The target is a DNA alkylation repair protein from Pseudomonadota.

Target sequence: MKEANILTRKLINLFPEVEVRNTAKSILDSYGVESYEQEPVRVRLAIIKLSGSDIEELRKTTKAAKKDFRDILSWAEYPRQSIKWSFTNGLKNKKLAKKDRAEYKKWLNTY

Starting nanobody, numbered sequentially along its chain: ELQLVESGGGLVQAGGSLTVSCAASGDTSSIFIMGWSRQAPGKERELVAEILSEGLKRYADTVKGRFTISRDNAKNTLYLQMNSLKPEDTAMYYCAARDSSFTSPIFEHWGQGTQVTVSG

Modelled complex:
Amino acid sequence: MKEANILTRKLINLFPEVEVRNTAKSILDSYGVESYEQEPVRVRLAIIKLSGSDIEELRKTTKAAKKDFRDILSWAEYPRQSIKWSFTNGLKNKKLAKKDRAEYKKWLNTY
Amino acid sequence: ELQLVESGGGLVQAGGSLTVSCAASGDTSSIFIMGWSRQAPGKERELVAEILSEGLKRYADTVKGRFTISRDNAKNTLYLQMNSLKPEDTAMYYCAARDSSFTSPIFEHWGQGTQVTVSG
Repeated sequence: MKEANILTRKLINLFPEVEVRNTAKSILDSYGVESYEQEPVRVRLAIIKLSGSDIEELRKTTKAAKKDFRDILSWAEYPRQSIKWSFTNGLKNKKLAKKDRAEYKKWLNTY
Repeated sequence: ELQLVESGGGLVQAGGSLTVSCAASGDTSSIFIMGWSRQAPGKERELVAEILSEGLKRYADTVKGRFTISRDNAKNTLYLQMNSLKPEDTAMYYCAARDSSFTSPIFEHWGQGTQVTVSG
């Protein structure tokens, strides 16, 4: 199962009405047009995880990803590790990172 | 050189409200993320809230729904509105800033803090 299929499923669940979903897809598709905007499907998944079904949060999060997608990935995929990293001089915490990864994989597999 | 100065701390009764501020001055051009942390006596410093330059916010679970972070980019000033304060919120509150995760993944600029004391 590829991340593109997961993204499509998440969009249908978050935005069940077609017109709203088309608007959400248009916003998300604005990420990935510049050559330095890497990993567009992965980043778009991170965006919708942070914004949920709120179109205005989707706009804000997409704009933030266009400025620096790594903060969006960090917040979405590693919420616990990214907070701890910021206040401990970059010392990684493998236990927190493992917990974050497990929860992100669970989120990917949930409607 | 970037400098961060907190203000607005004080004594407040439980259930009350207080706003603390952080003025950024000097080389502010690189600031992408600002945040508030707090440290109570004998405890580790913990995140309270973060805000990106685009207005995306996140909060510690212990303050979510009670605290609001905001940022005035024109004034280079960060705010934390604290409502429904509890004695457990008593701490030194620190302002922090960093540029994007691409160049620096940790907070490298810190203020000296402002004390918030919640009685009752």

All the structures and binding effects described here are computed, not measured.

## Mutant 1: L56F+F102N

The starting nanobody is our first reference. Its L56, in CDR2, rests against target T61 and W75, while F102, in CDR3, lies against target D68 and R70. The double mutant scores far below the reference and has no reliable pose. Extra bulk at 56 or the lost ring at 102 could be responsible.

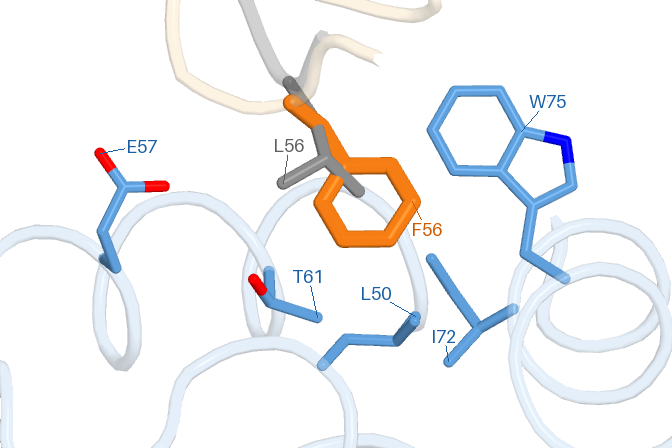
L56F overlaid on the reference pose near T61 and W75, with the old side chain gray, the new one orange and target residues blue. In every panel, a dashed line is a polar contact in that particular model; the text counts only contacts that most of the models share.

## Mutant 2: L52N

L52, in CDR2, also leans on target W75. With asparagine here, the nanobody is predicted to bind much more weakly, and its placement becomes uncertain. The two side chains are similar in size, which suggests that a polar amide is a poor substitute for hydrocarbon beside the tryptophan ring.

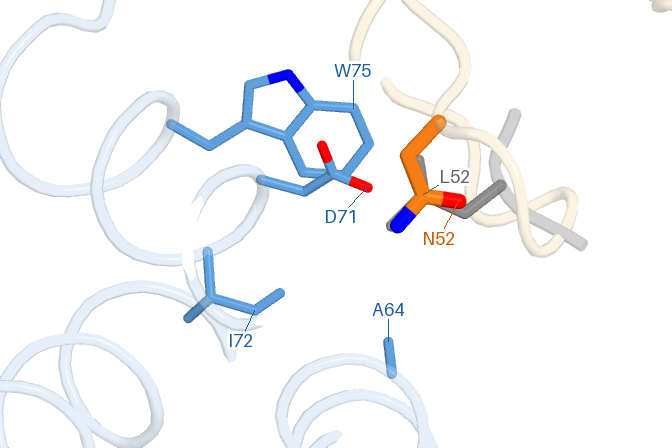
L52N with target A64, D71, I72 and W75.

## Mutant 3: R58I

R58, in CDR2, lies against target W75 and I83 and hydrogen-bonds to S82. The isoleucine mutant scores far below the reference. No clear binding mode emerges, but a short, branched side chain cannot make that hydrogen bond and probably lacks the reach for the same packing.

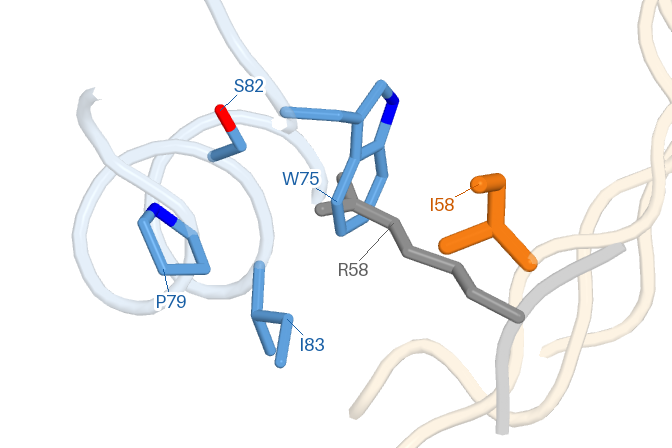
R58I with target W75, P79, S82 and I83.

## Mutant 4: P105W

P105, in CDR3, touches target W85. Swapping it for tryptophan leaves predicted binding about the same, so the reference stays.

W105 contacts target S82 and W85 and forms a backbone hydrogen bond with S86, while framework R45 picks up target F87. The added contacts bring no clear gain, so a busier interface need not score higher.

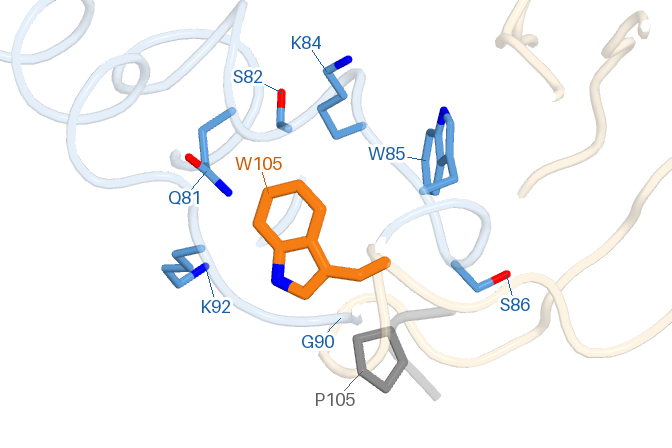
P105W near target S82, W85 and S86, with the reference overlaid on the new pose.

## Mutant 5: F102Y

This mutation adds a hydroxyl to the CDR3 ring that meets target D68 and R70. It scores level with the reference and is not kept. Y102 contacts only R70, hinting that the D68 contact matters little here.

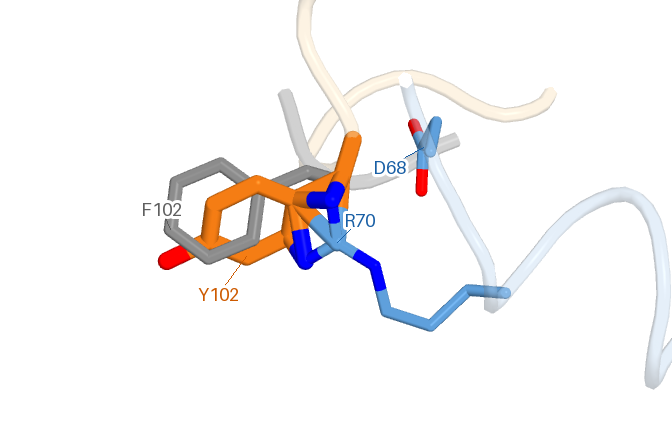
F102Y beside target D68 and R70.

## Mutant 6: L56I+F107Y

L56 sits against target T61 and W75. F107, in CDR3, touches target S86 and F87 and shares a backbone hydrogen bond with S86. Predicted binding is essentially unchanged, and neither mutation carries forward.

I56 keeps both partners and adds target K60. Y107 retains only the packing against S86, and binder F32 loses target D68. Both mutations may be harmless, or a gain may cancel a loss.

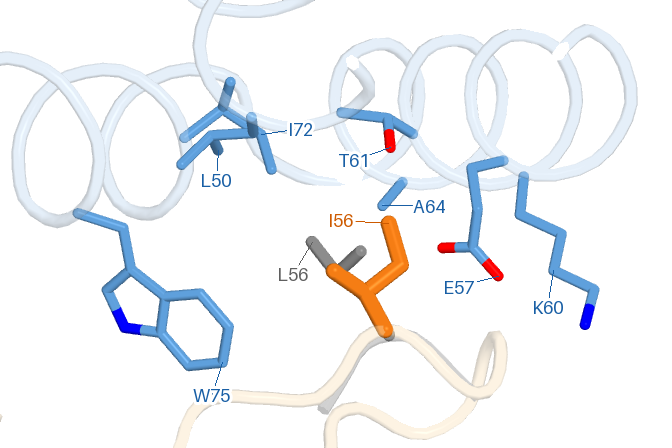
L56I among target residues including K60, T61 and W75.

## Mutant 7: R58W

Tryptophan now replaces the arginine that spans target W75, S82 and I83. This mutant is predicted to bind far worse and cannot be placed with any certainty. Size alone apparently does not replace arginine's flexible stem and charged, hydrogen-bonding tip.

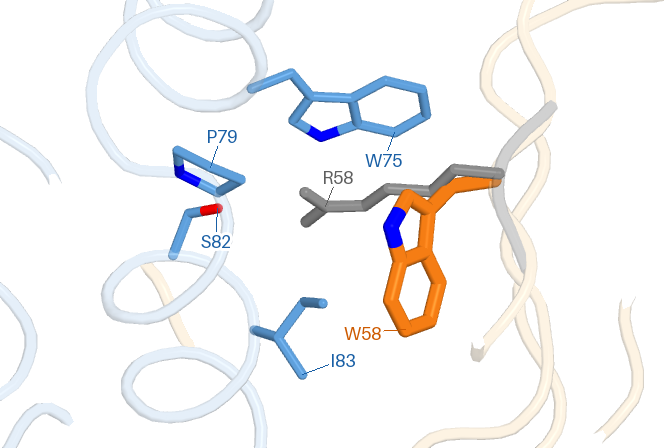
R58W overlaid on the reference pose, with target W75, P79, S82 and I83.

## Mutant 8: F32R

F32, in CDR1, rests on a charged patch of the target made of K67, D68 and D71. The arginine mutant scores above the reference and takes its place.

R32 still touches K67, and now forms a salt bridge with D71 and a hydrogen bond to the backbone of target A64. It likely suits this patch because it offers polar partners that a phenyl ring cannot.

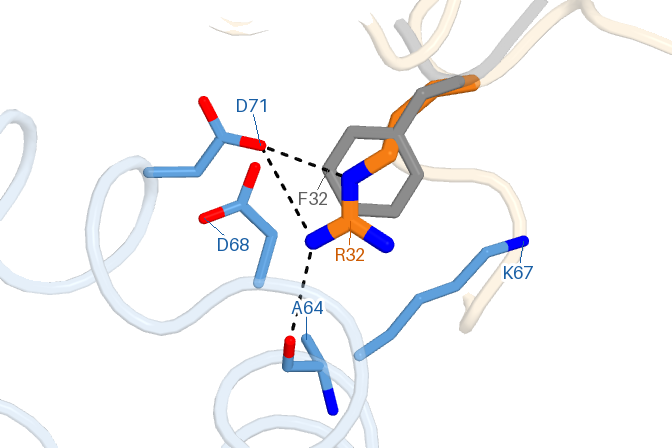
F32R with target A64, K67, D68 and D71.

## Mutant 9: G55R+P105L

G55, in CDR2, only grazes target K60, and P105 sits against target W85. The pair scores far below the new reference, with no dependable pose. Arginine might repel K60 or strain a turn that needs glycine, although an effect of L105 cannot be ruled out.

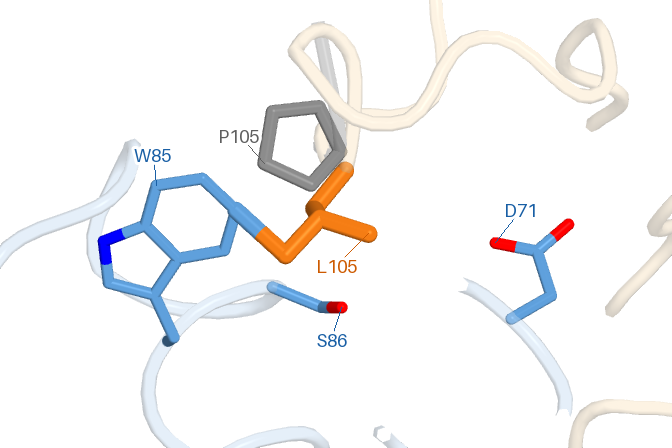
P105L with target D71, W85 and S86.

## Mutant 10: G55E

Here G55 changes alone, putting a negative charge near target K60. Predicted binding is much weaker, and the complex is too uncertain to read. Both charges have now fared badly, arginine as part of a pair, so the loop may need glycine's small size or backbone freedom.

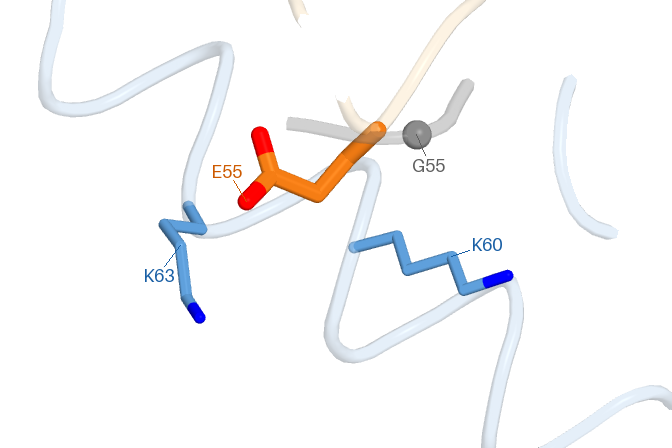
G55E near target K60 and K63.

## Mutant 11: R32Y+F102V

In the reference, R32 engages target A64, K67 and D71, while F102 touches only R70. This combination is predicted to bind worse.

Y32 keeps the A64 hydrogen bond and lies against K67 and D68, but the D71 salt bridge is gone. V102 merely brushes D68 and R70. Either loss could outweigh a new hydrogen bond from binder S53 to target K67.

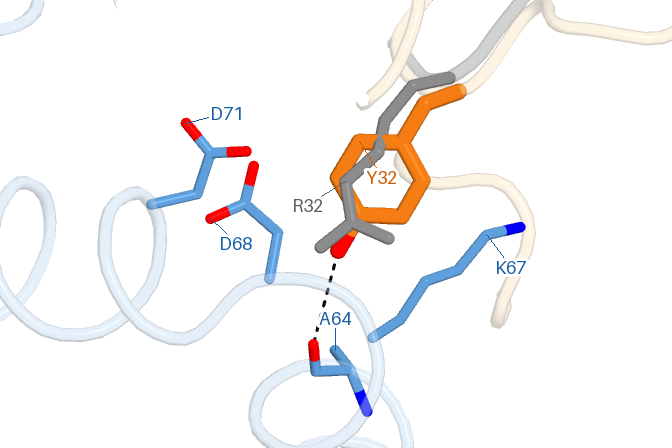
R32Y with target A64, K67, D68 and D71.

## Mutant 12: E54D

E54, in CDR2, runs along target K63, A64 and K67, forming a salt bridge with the last. Shortening it to aspartate gives a mutant that scores far below the reference and lacks a well-defined pose. The charge is unchanged, so reach and packing are the likely issues.

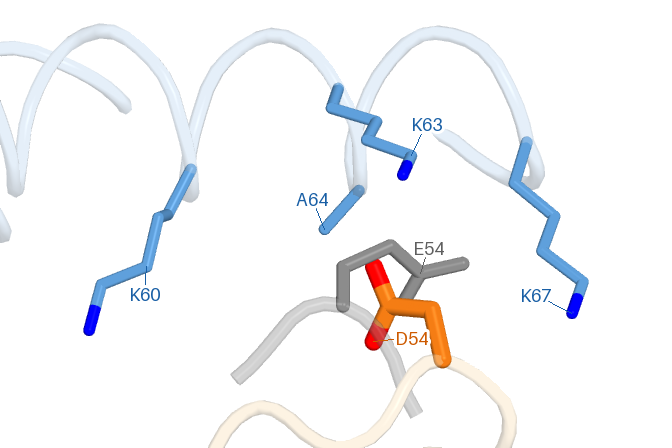
E54D with target K60, K63, A64 and K67.

## Mutant 13: R32Y+F102N

Tyrosine again replaces the arginine paired with target D71, this time with asparagine replacing the ring against target R70. The mutant is predicted to bind more weakly than the reference.

Y32 touches K67 and D68, and N102 makes no lasting contact. Binder S53 again bonds to K67, while F107 loses target F87. Both R32Y mutants give up the salt bridge and the ring at 102 together, so those costs cannot be separated.

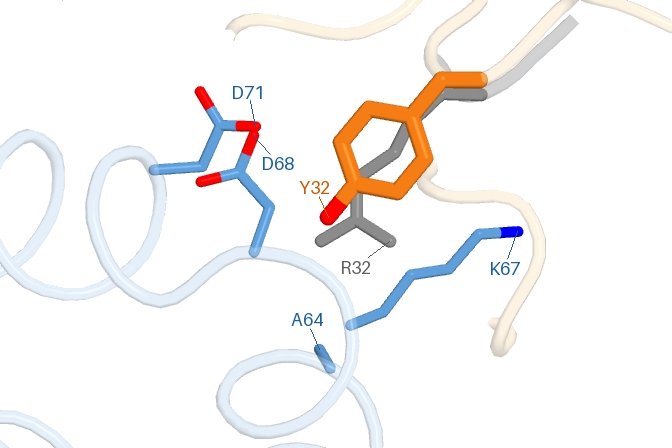
R32Y beside target A64, K67, D68 and D71.

## Mutant 14: P105R

The CDR3 proline against target W85 becomes arginine. This mutant is predicted to bind more tightly and becomes the reference, carrying F32R with it.

R105 forms salt bridges with target D68 and D71 and lies against R70. Pairing with the two acids seems to outweigh both the nearby positive charge of R70 and the contacts that binder S37 and F107 lose with target F87.

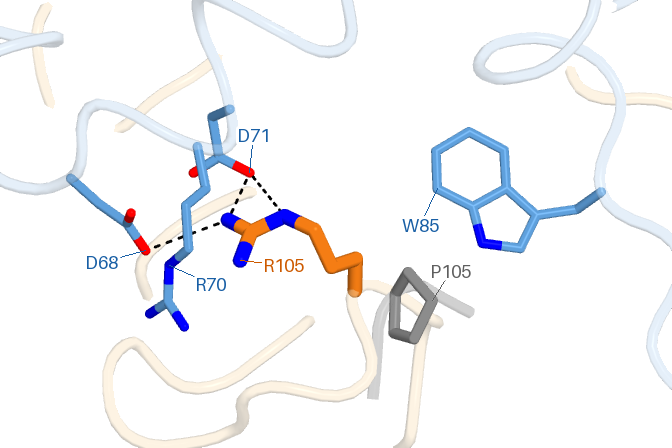
P105R with target D68, R70, D71 and W85.

## Mutant 15: R58K

Lysine preserves the positive charge of R58, which contacts target W75, S82 and I83. The mutant scores far below the reference.

K58 keeps the same packing and the S82 hydrogen bond, so its own contacts do not explain the drop. Elsewhere, binder R105 loses its salt bridge to D68 and I106 loses target W85, while R45 gains target F87. Arginine at 58 may help position the wider interface.

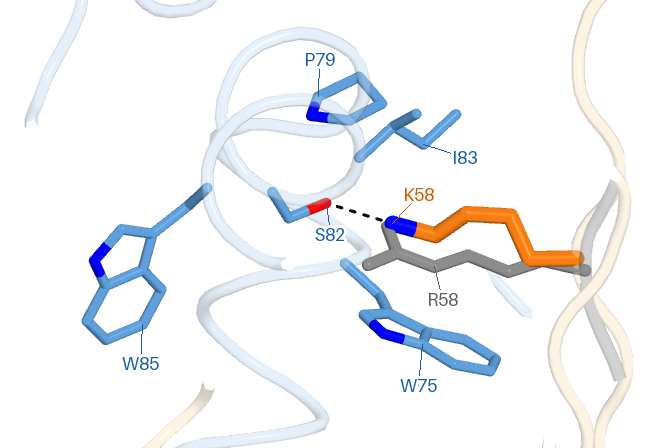
R58K among target residues including W75, S82 and I83.

## Mutant 16: I33S+R98K

I33, in CDR1, makes only glancing contact with target W75, and R98, in CDR3, forms a salt bridge with target D71. The double mutant scores above the reference, and both mutations are kept.

S33 has no persistent target contact, while K98 touches and hydrogen-bonds to target S86. Framework S37 and R45 gain contact with target F87, and R58 loses target I83. With R32 and R105 already serving D71, position 98 may be more useful at S86, but neither mutation is tested alone.

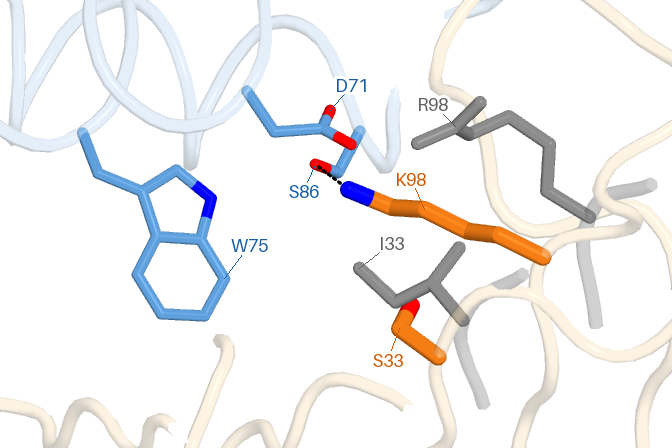
I33S+R98K with target D71, W75 and S86.

## What this target wants

The best design of the series is F32R+I33S+R98K+P105R, which is predicted to bind far better than the start and has a well-defined modelled interface.

Final sequence: ELQLVESGGGLVQAGGSLTVSCAASGDTSSIRSMGWSRQAPGKERELVAEILSEGLKRYADTVKGRFTISRDNAKNTLYLQMNSLKPEDTAMYYCAAKDSSFTSRIFEHWGQGTQVTVSG

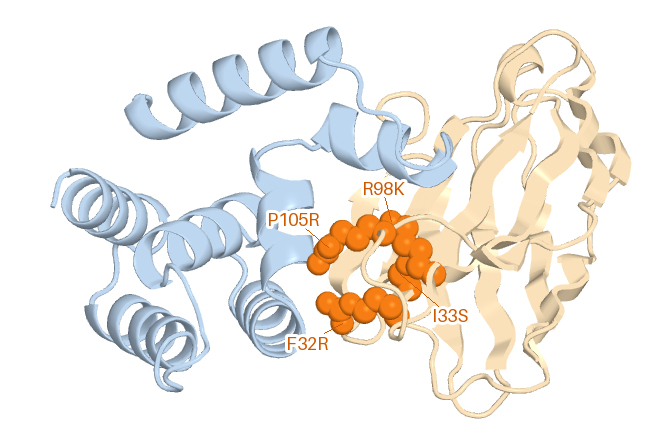
The final complex, with the target pale blue, the binder pale orange and side chains that differ from the start as orange spheres.

The predictions favor arginines at binder positions 32 and 105, facing the target's acidic D68 and D71 patch. With those in place, they also favor S33 together with K98, which bonds to target S86.

Around target W75, they favor leucine at 52, an aliphatic side chain at 56 and specifically arginine at 58, with E50 adding packing. Nearby, binder E54 lies along the target's K63 to K67 stretch, and position 55 does best as glycine.

The target's I83 to F87 segment supports the rest. Binder I106 and F107 supply hydrophobic packing, and S104 and F107 make backbone hydrogen bonds. Framework S37, R45, L47 and W110 gather around target F87, and E44 pairs with target K84, though no mutant tests these framework positions.

The predictions argue against a polar amide at 52, a charged residue at 55, and giving up R32 and the ring at 102 together. Even conservative swaps call for care in CDR2, where E54D and R58K both keep their charge and are predicted to bind far worse.